User: The target is a DUF5626 domain-containing protein from Lentilactobacillus hilgardii, and the binder is a nanobody.
Target sequence: MMNKSALILTASLILGFGMGTTTTSSQAASWHKGTPAALKGVWRTHRDKIATKTYEYYILKIKGTKIHDISVESHQGSITEDVGPMYVHNVHYRYRGNHTYQIKAKNDIGNTAMQLRIRWINRYKIRTYMNNGNHWVGGNYYR
Starting nanobody: EVQLVESGGGLVQAGGSLRLSCVASGITIRYLSMAWYRQPPGNERDWVATITLKGTHYADSVKGRFTVSRDNAKNTLYLQMNSLEPEDTATYYCWDQYHRIWGQGTLVTVSS

In silico complex, binder last:
């Protein structure tokens, strides 16, 4: 399964007129400490079957200066929760256009840098992306 | 540059053993649900084994013969395959459930 969503999110190009074509990138606003108001709340993925009688989904909590993804596993009806892979503090954001926010933060474990993008799709759906070099990978969250 | 790179496949006689490795880069696998799948020639991918923070799970066809594990310091997922049968012949793929990323696969051929 290719992450085709990364292609959708790369198209923020501003073209200017010129006697030679001038391409001007929109300068993002300065970084804001905290999390974007439109994204605040609790979001959930759909359940996926990951093994026999075993299902998984994630709960993403966005508030204050934190973004916390919680892994939820159901195995034969029993529910357990653990830390998910997007578990960050010291969040700063800036708007990139096309309902997309660039986010920089630090992982709670190890305090290493983490970059994210979150695209607001509508009031009930967001899509997250984690940046590891030239690839943005992530998933859909609902409320 | 998130990558899952499998290795350790090859030709082995029935009854033999192999250990597959999946080295992850660009992500930390410690917190991820990770899985092994296999695709026999001419068939769909079949689930083999899954590891989460809480434990491991196996397809019925491999229980007792295969063991999934990980080494968080090496950021590597393993599949120990014992008592191999010709029906285990397949390309084996590492799967990152959270990011929905496949590795490139490693071919295992079990001769009778």
């Amino acid at each position: 399964m290719m992450n085709k969503s990364a292609l959708i999110l790369t198209a923020s190009l501003i073209l200017g007129f010129g006697m030679g074509t001038t391409t001007t990138s929109s300068q993002a606003a300065s970084w804001h400490k905290g999390t974007p108001a439109a994204l605040k709340g609790v979001w959930r993925t759909h359940r996926d079957k990951i093994a026999t009688k075993t299902y998984e989904y994630y709960i993403l909590k966005i508030k204050g200066t934190k973004i916390h993804d919680i892994s939820v596993e159901s195995h034969q009806g029993s529910i357990t929760e653990d830390v998910g892979p997007m578990y960050v503090h010291n969040v700063h954001y800036r708007y990139r256009g096309n309902h997309t926010y660039q986010i920089k933060a630090k992982n709670d474990i190890g305090n290493t840098a983490m970059q994210l993008r979150i695209r607001w799709i509508n009031r009930y759906k967001i899509r997250t992306y984690m940046n590891n070099g030239n690839h943005w990978v992530g998933g859909n969250y609902y409320r | 540059e998130v990558q899952l790179v499998e290795s350790g496949g090859g030709l082995v006689q029935a009854g033999g053993s192999l250990r597959l490795s999946c080295v992850a880069s660009g992500i930390t696998i410690r917190y991820l649900s990770m899985a092994w799948y296999r695709q026999p020639p001419g068939n769909e991918r079949d689930w083999v084994a899954t590891i989460t923070l809480k434990g491991t799970h196996y397809a019925d066809s491999v229980k007792g013969r295969f063991t999934v594990s990980r080494d968080n310091a090496k950021n590597t997922l393993y599949l120990q395959m014992n008592s191999l049968e010709p029906e285990d012949t397949a390309t084996y793929y590492c799967w990152d459930q959270y990011h929905r990323i496949w590795g490139q696969g490693t071919l295992v051929t079990v001769s009778s």
Where do they meet?

Model: The site lies mostly on target strands, mixing acidic D48, E56, D69, E73 and D82 with nonpolar I50, M130 and V137. All structures and outcomes here are computed, not measured. Numbering is sequential along each chain rather than by an antibody scheme. Each mutant changes the nanobody and is compared with the template, the best design so far.

User: What does G26S/T50I do to predicted affinity?

Model: Predicted affinity falls. In CDR2, isoleucine still rests against target I50 but lacks the hydroxyl that lets threonine hydrogen-bond to that residue's backbone. This loss may outweigh the closer contact of CDR1 S26 with target N132.

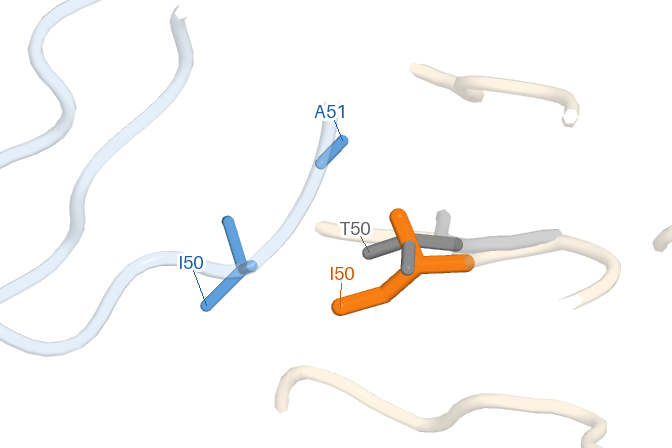
T50I beside target I50 and A51, with the old side chain gray, the new one orange and target residues blue. Here and below, any dashes link polar atoms that lie close in one sampled model; the text goes by what most predictions agree on, which may be fewer bonds.

User: Which way does Q97L/R100H shift affinity?

Model: Downward, by prediction. In CDR3, leucine keeps touching target I50 but loses glutamine's hydrogen bond to target D48, while histidine replaces arginine's salt bridge to D48 with a hydrogen bond. That acid is probably less well partnered.

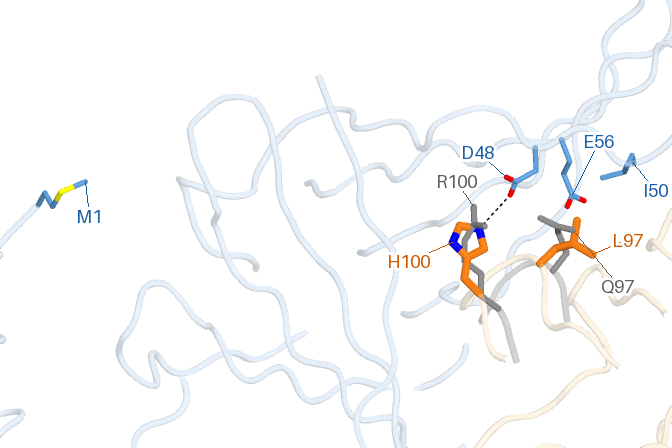
Q97L/R100H with target D48, I50 and E56.

User: Is binding worse or better with T52S/L53R?

Model: Predicted binding is better, and this becomes the template. Serine preserves threonine's hydrogen bond to target E73. Where leucine merely touches target D82, arginine adds a salt bridge, plus a hydrogen bond to the target V83 backbone. These additions plausibly explain the gain, though neither change is tested alone.

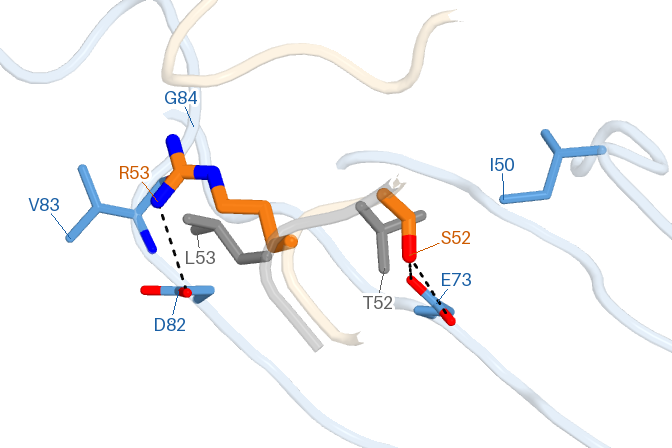
T52S/L53R with target E73, D82 and V83.

User: Does Y31W/T50I hold the target more tightly?

Model: Seemingly not; its modelled grip loosens greatly. Tryptophan extends tyrosine's contact with target I109 to V83 and P85, but binder position 50 again loses its hydrogen bond to the target backbone, a likely cost.

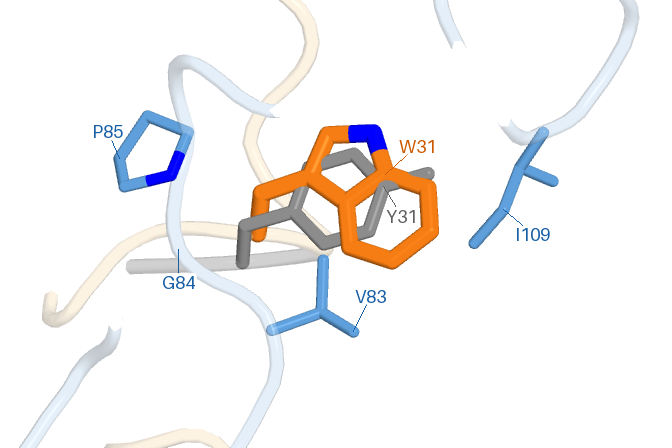
Y31W with target V83, P85 and I109.

User: Would Q97I/R100K compromise the hold?

Model: Unlikely; the predicted hold stays about the same, and the template stands. Lysine keeps arginine's salt bridge to target D48, and isoleucine, like glutamine, lies against target I50. Either positive side chain appears to serve at binder position 100.

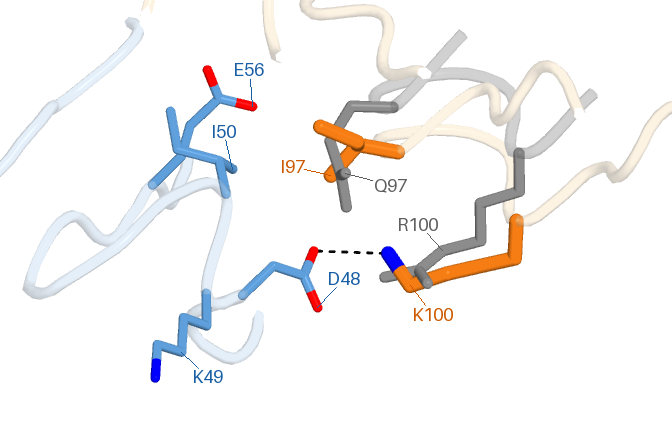
Q97I/R100K with target D48 and I50.

User: Is T50L/H99G predicted to be the better binder?

Model: No, predicted far worse. The changes remove the threonine that bonds to the target I50 backbone and the histidine that touches target V137. The mutant cannot be placed reliably, so there are no new contacts to explain the result.

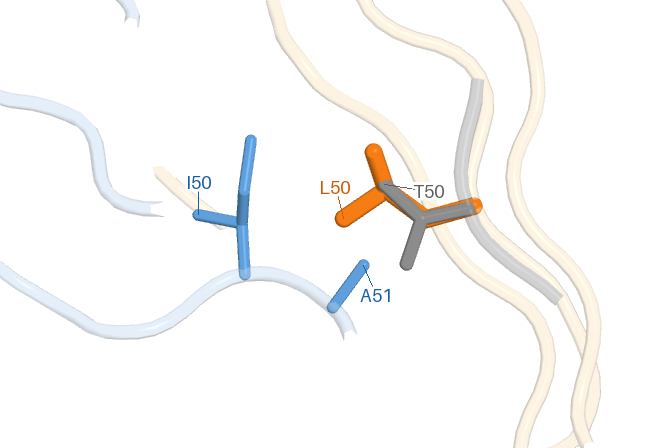
T50L, overlaid on the template's pose, with target I50 and A51.

User: How does predicted affinity respond to R53G/Q97T?

Model: It falls. Glycine gives up arginine's salt bridge to target D82 and its bond to the target V83 backbone, while threonine maintains the contact with target I50. The missing arginine is a likely cause, although binder Y98 also loses its hydrogen bond to target D69.

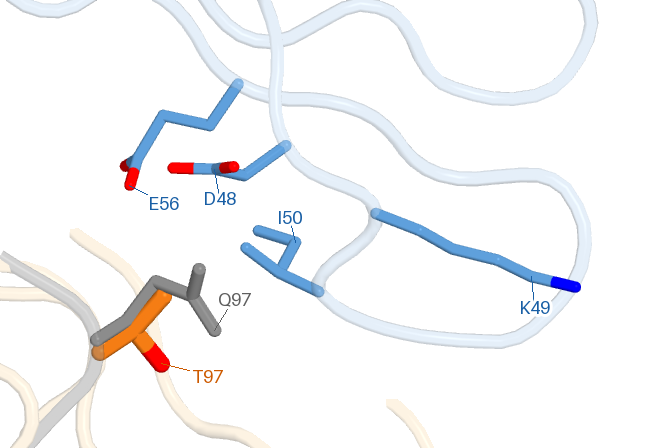
Q97T with target D48, I50 and E56.

User: In which direction does G55R/H57Y move affinity?

Model: Upward; predicted affinity rises, making this the template. Glycine has no lasting contact, whereas arginine lies against target H75 and hydrogen-bonds to it. Tyrosine keeps histidine's contacts with target A51 and H75, adding target T54 and a hydrogen bond to target E73. The longer reach of either side chain could contribute.

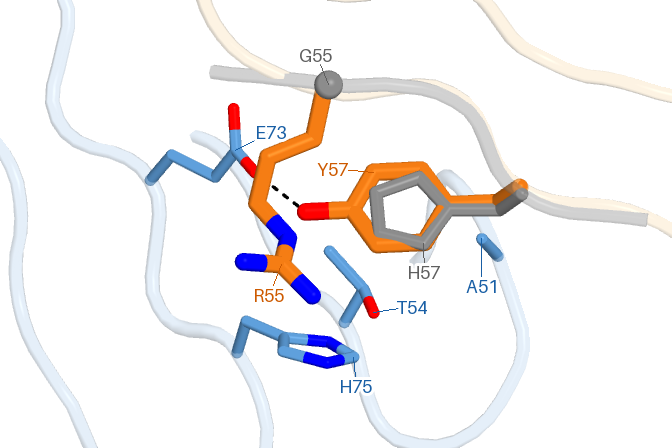
G55R/H57Y with target A51, T54, E73 and H75.

User: Does Y98M/I101W make binding worse or better?

Model: Far worse, as modelled. Methionine still meets target Y58 and P85, but cannot reproduce tyrosine's hydrogen bonds to target D69 and Y141. Tryptophan, despite its size, loses isoleucine's contact with target V137 and finds no stable replacement. Either loss may matter.

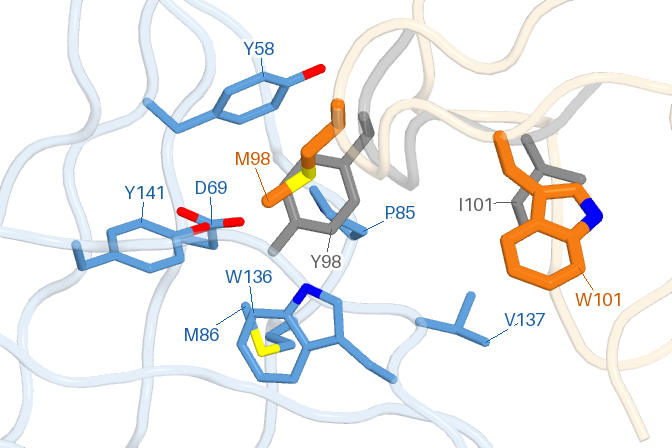
Y98M/I101W with target Y58, D69, P85, V137 and Y141.

User: Does R55K/R100D grip more tightly?

Model: Apparently not; the predicted grip is much looser. Lysine loses the hydrogen bond to target H75 and only grazes target E73 and T80. Aspartate forfeits the salt bridge to target D48, which may now repel it.

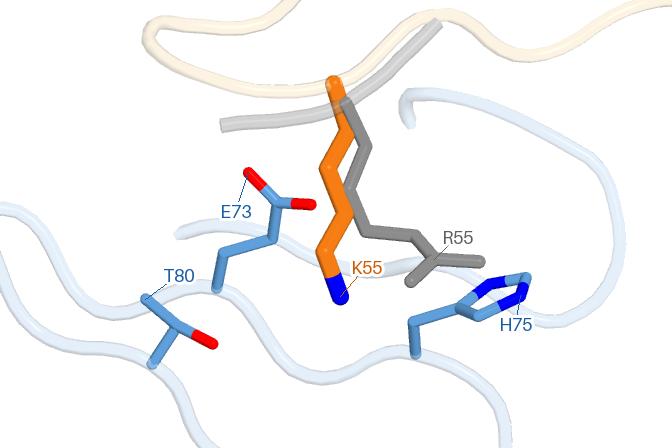
R55K with target E73, H75 and T80.

User: Is Y31F/R100K likely to weaken the hold?

Model: No, the computed hold is similar, so the template remains. Phenylalanine keeps tyrosine's contact with target I109 but not G84 or P85, suggesting those two contacts are dispensable. Lysine again preserves the salt bridge to target D48.

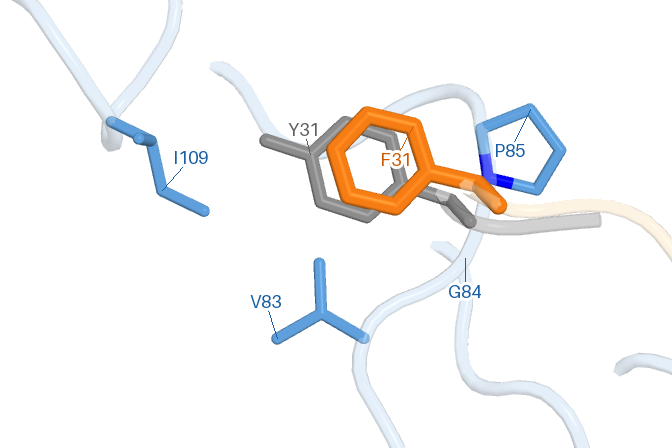
Y31F with target G84, P85 and I109.

User: Is Y31F/S52R expected to bind better?

Model: No, it is predicted comparable and is not carried forward. Phenylalanine touches target V83 and I109, and arginine trades serine's hydrogen bond to target E73 for salt bridges to target E56 and E73. However, binder R53 loses its bond to target V83, and binder K54 its salt bridge to target D82. Gains and losses may cancel.

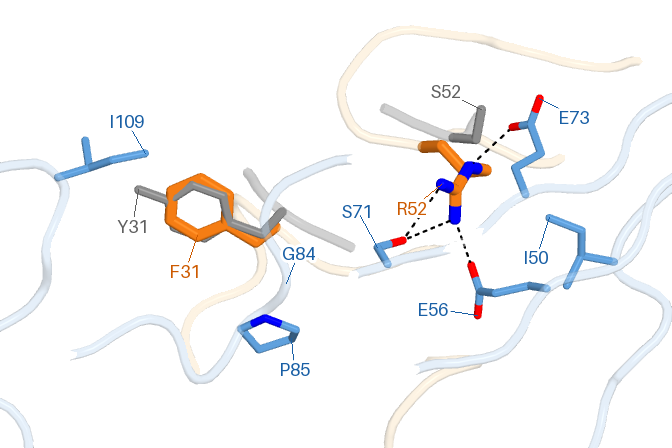
Y31F/S52R with target E56, S71, E73 and I109.

User: Describe the effect of Y31K/Y57L on predicted affinity.

Model: Predicted affinity drops. Lysine leaves the target patch of G84, P85 and I109, only brushing target D82. Leucine retains target A51 and T54 but loses target H75 and the hydrogen bond to target E73. Either tyrosine may fit its surface better than the replacement does.

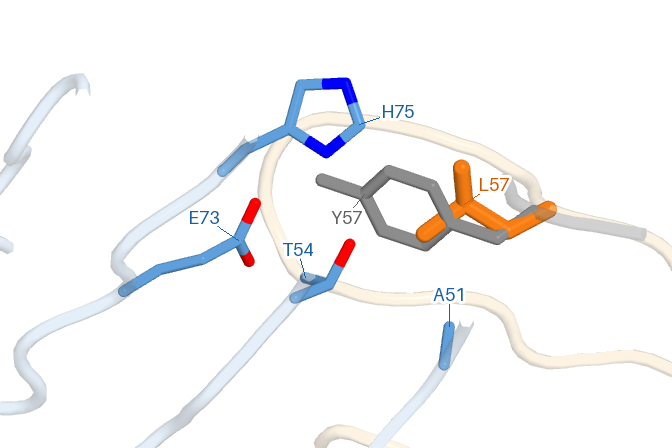
Y57L with target A51, T54, E73 and H75.

User: Which way does affinity go with R53Y/Y57W?

Model: Sharply downward in the prediction. Tyrosine touches target D82 without arginine's salt bridge or its bond to target V83. The bulkier tryptophan reaches target I50 but loses target H75 and the hydrogen bond to target E73. The nanobody also shifts position, making the cause hard to assign.

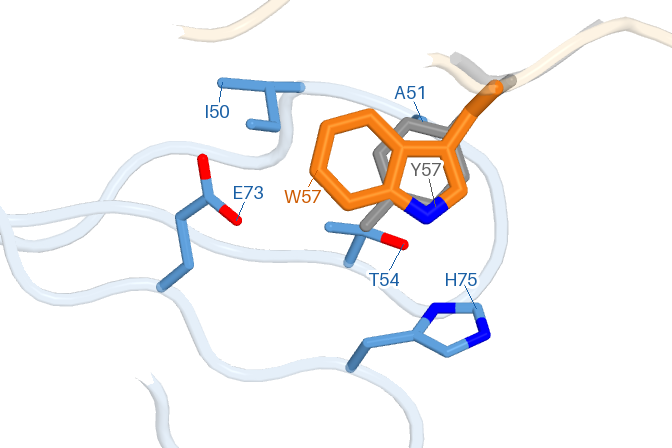
Y57W with target I50, A51, E73 and H75.

User: Is binding better or worse with S33N/H99W?

Model: Predicted binding is worse. Asparagine keeps serine's hydrogen bond to target E56, while tryptophan keeps target M130 and swaps target V137 for M86. Binder K54 also loses its salt bridge to target D82. These contacts offer no clear single cause.

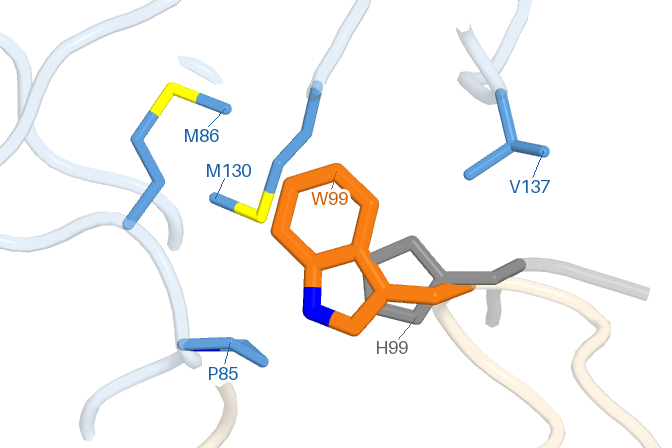
H99W with target M86, M130 and V137.

User: Does G26Q/T50F hold on more firmly?

Model: Seemingly not; its computed grip weakens greatly. Glutamine loses glycine's faint contact with target N132. Phenylalanine sits against target I50 without the backbone hydrogen bond, again suggesting that nonpolar bulk cannot replace threonine's hydroxyl.

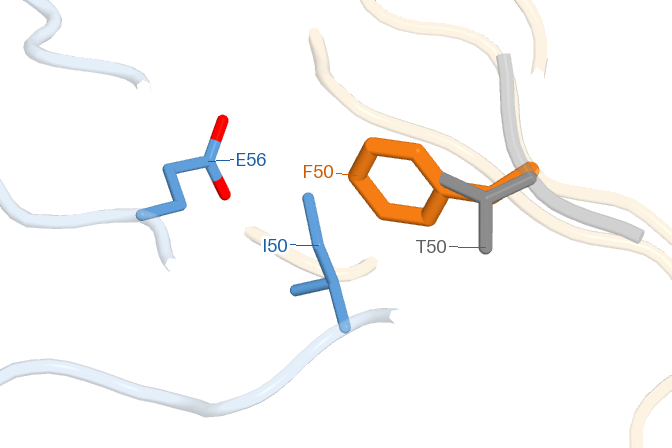
T50F with target I50 and E56.

User: Would T50L/R100H undermine the hold?

Model: Yes, severely, according to the prediction. Leucine touches target I50 but cannot bond to its backbone as threonine does. Histidine, mostly uncharged at neutral pH, loses the salt bridge and scarcely reaches target D48. Both losses probably contribute.

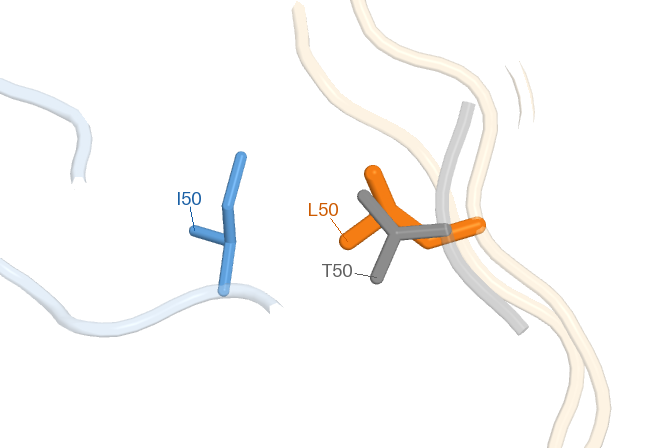
T50L with target I50.

User: Which design is best overall?

Model: The one carrying T52S/L53R/G55R/H57Y, all in CDR2. It is predicted to bind better than the start, with moderate confidence in its modelled interface.
Its sequence: EVQLVESGGGLVQAGGSLRLSCVASGITIRYLSMAWYRQPPGNERDWVATISRKRTYYADSVKGRFTVSRDNAKNTLYLQMNSLEPEDTATYYCWDQYHRIWGQGTLVTVSS

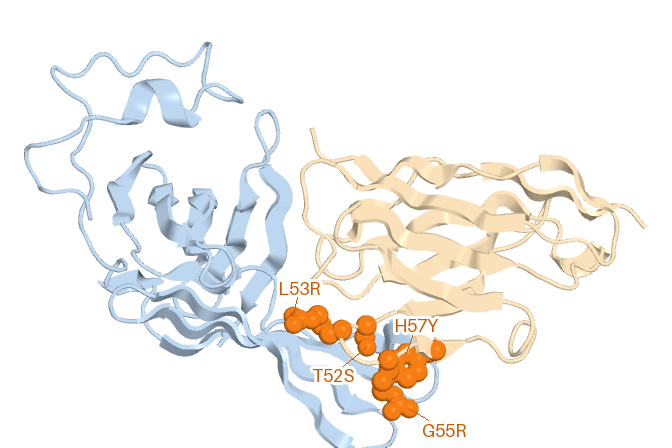
The final complex, with the target pale blue, the binder pale orange and side chains differing from the start as orange spheres.

User: What does this target want from a binder?

Model: The predictions favor positive charges facing its acids and well-placed hydrogen bonds, although the paired changes make each position's role an inference. In CDR2, that means threonine at 50 for the target I50 backbone, arginine at 53 for target D82, arginine at 55 for target H75, and tyrosine at 57 for target E73. Serine suffices at binder position 52.

In CDR3, they favor tyrosine at 98 for target D69 and Y141, arginine or lysine at 100 for target D48, and keeping H99 and I101 against target V137. Binder position 31 accepts tyrosine or phenylalanine beside target I109.

They disfavor nonpolar replacements for binder T50, losing the positive charge at binder positions 53 or 100, and bulk that displaces existing contacts: every mutant that introduces tryptophan is predicted to bind worse.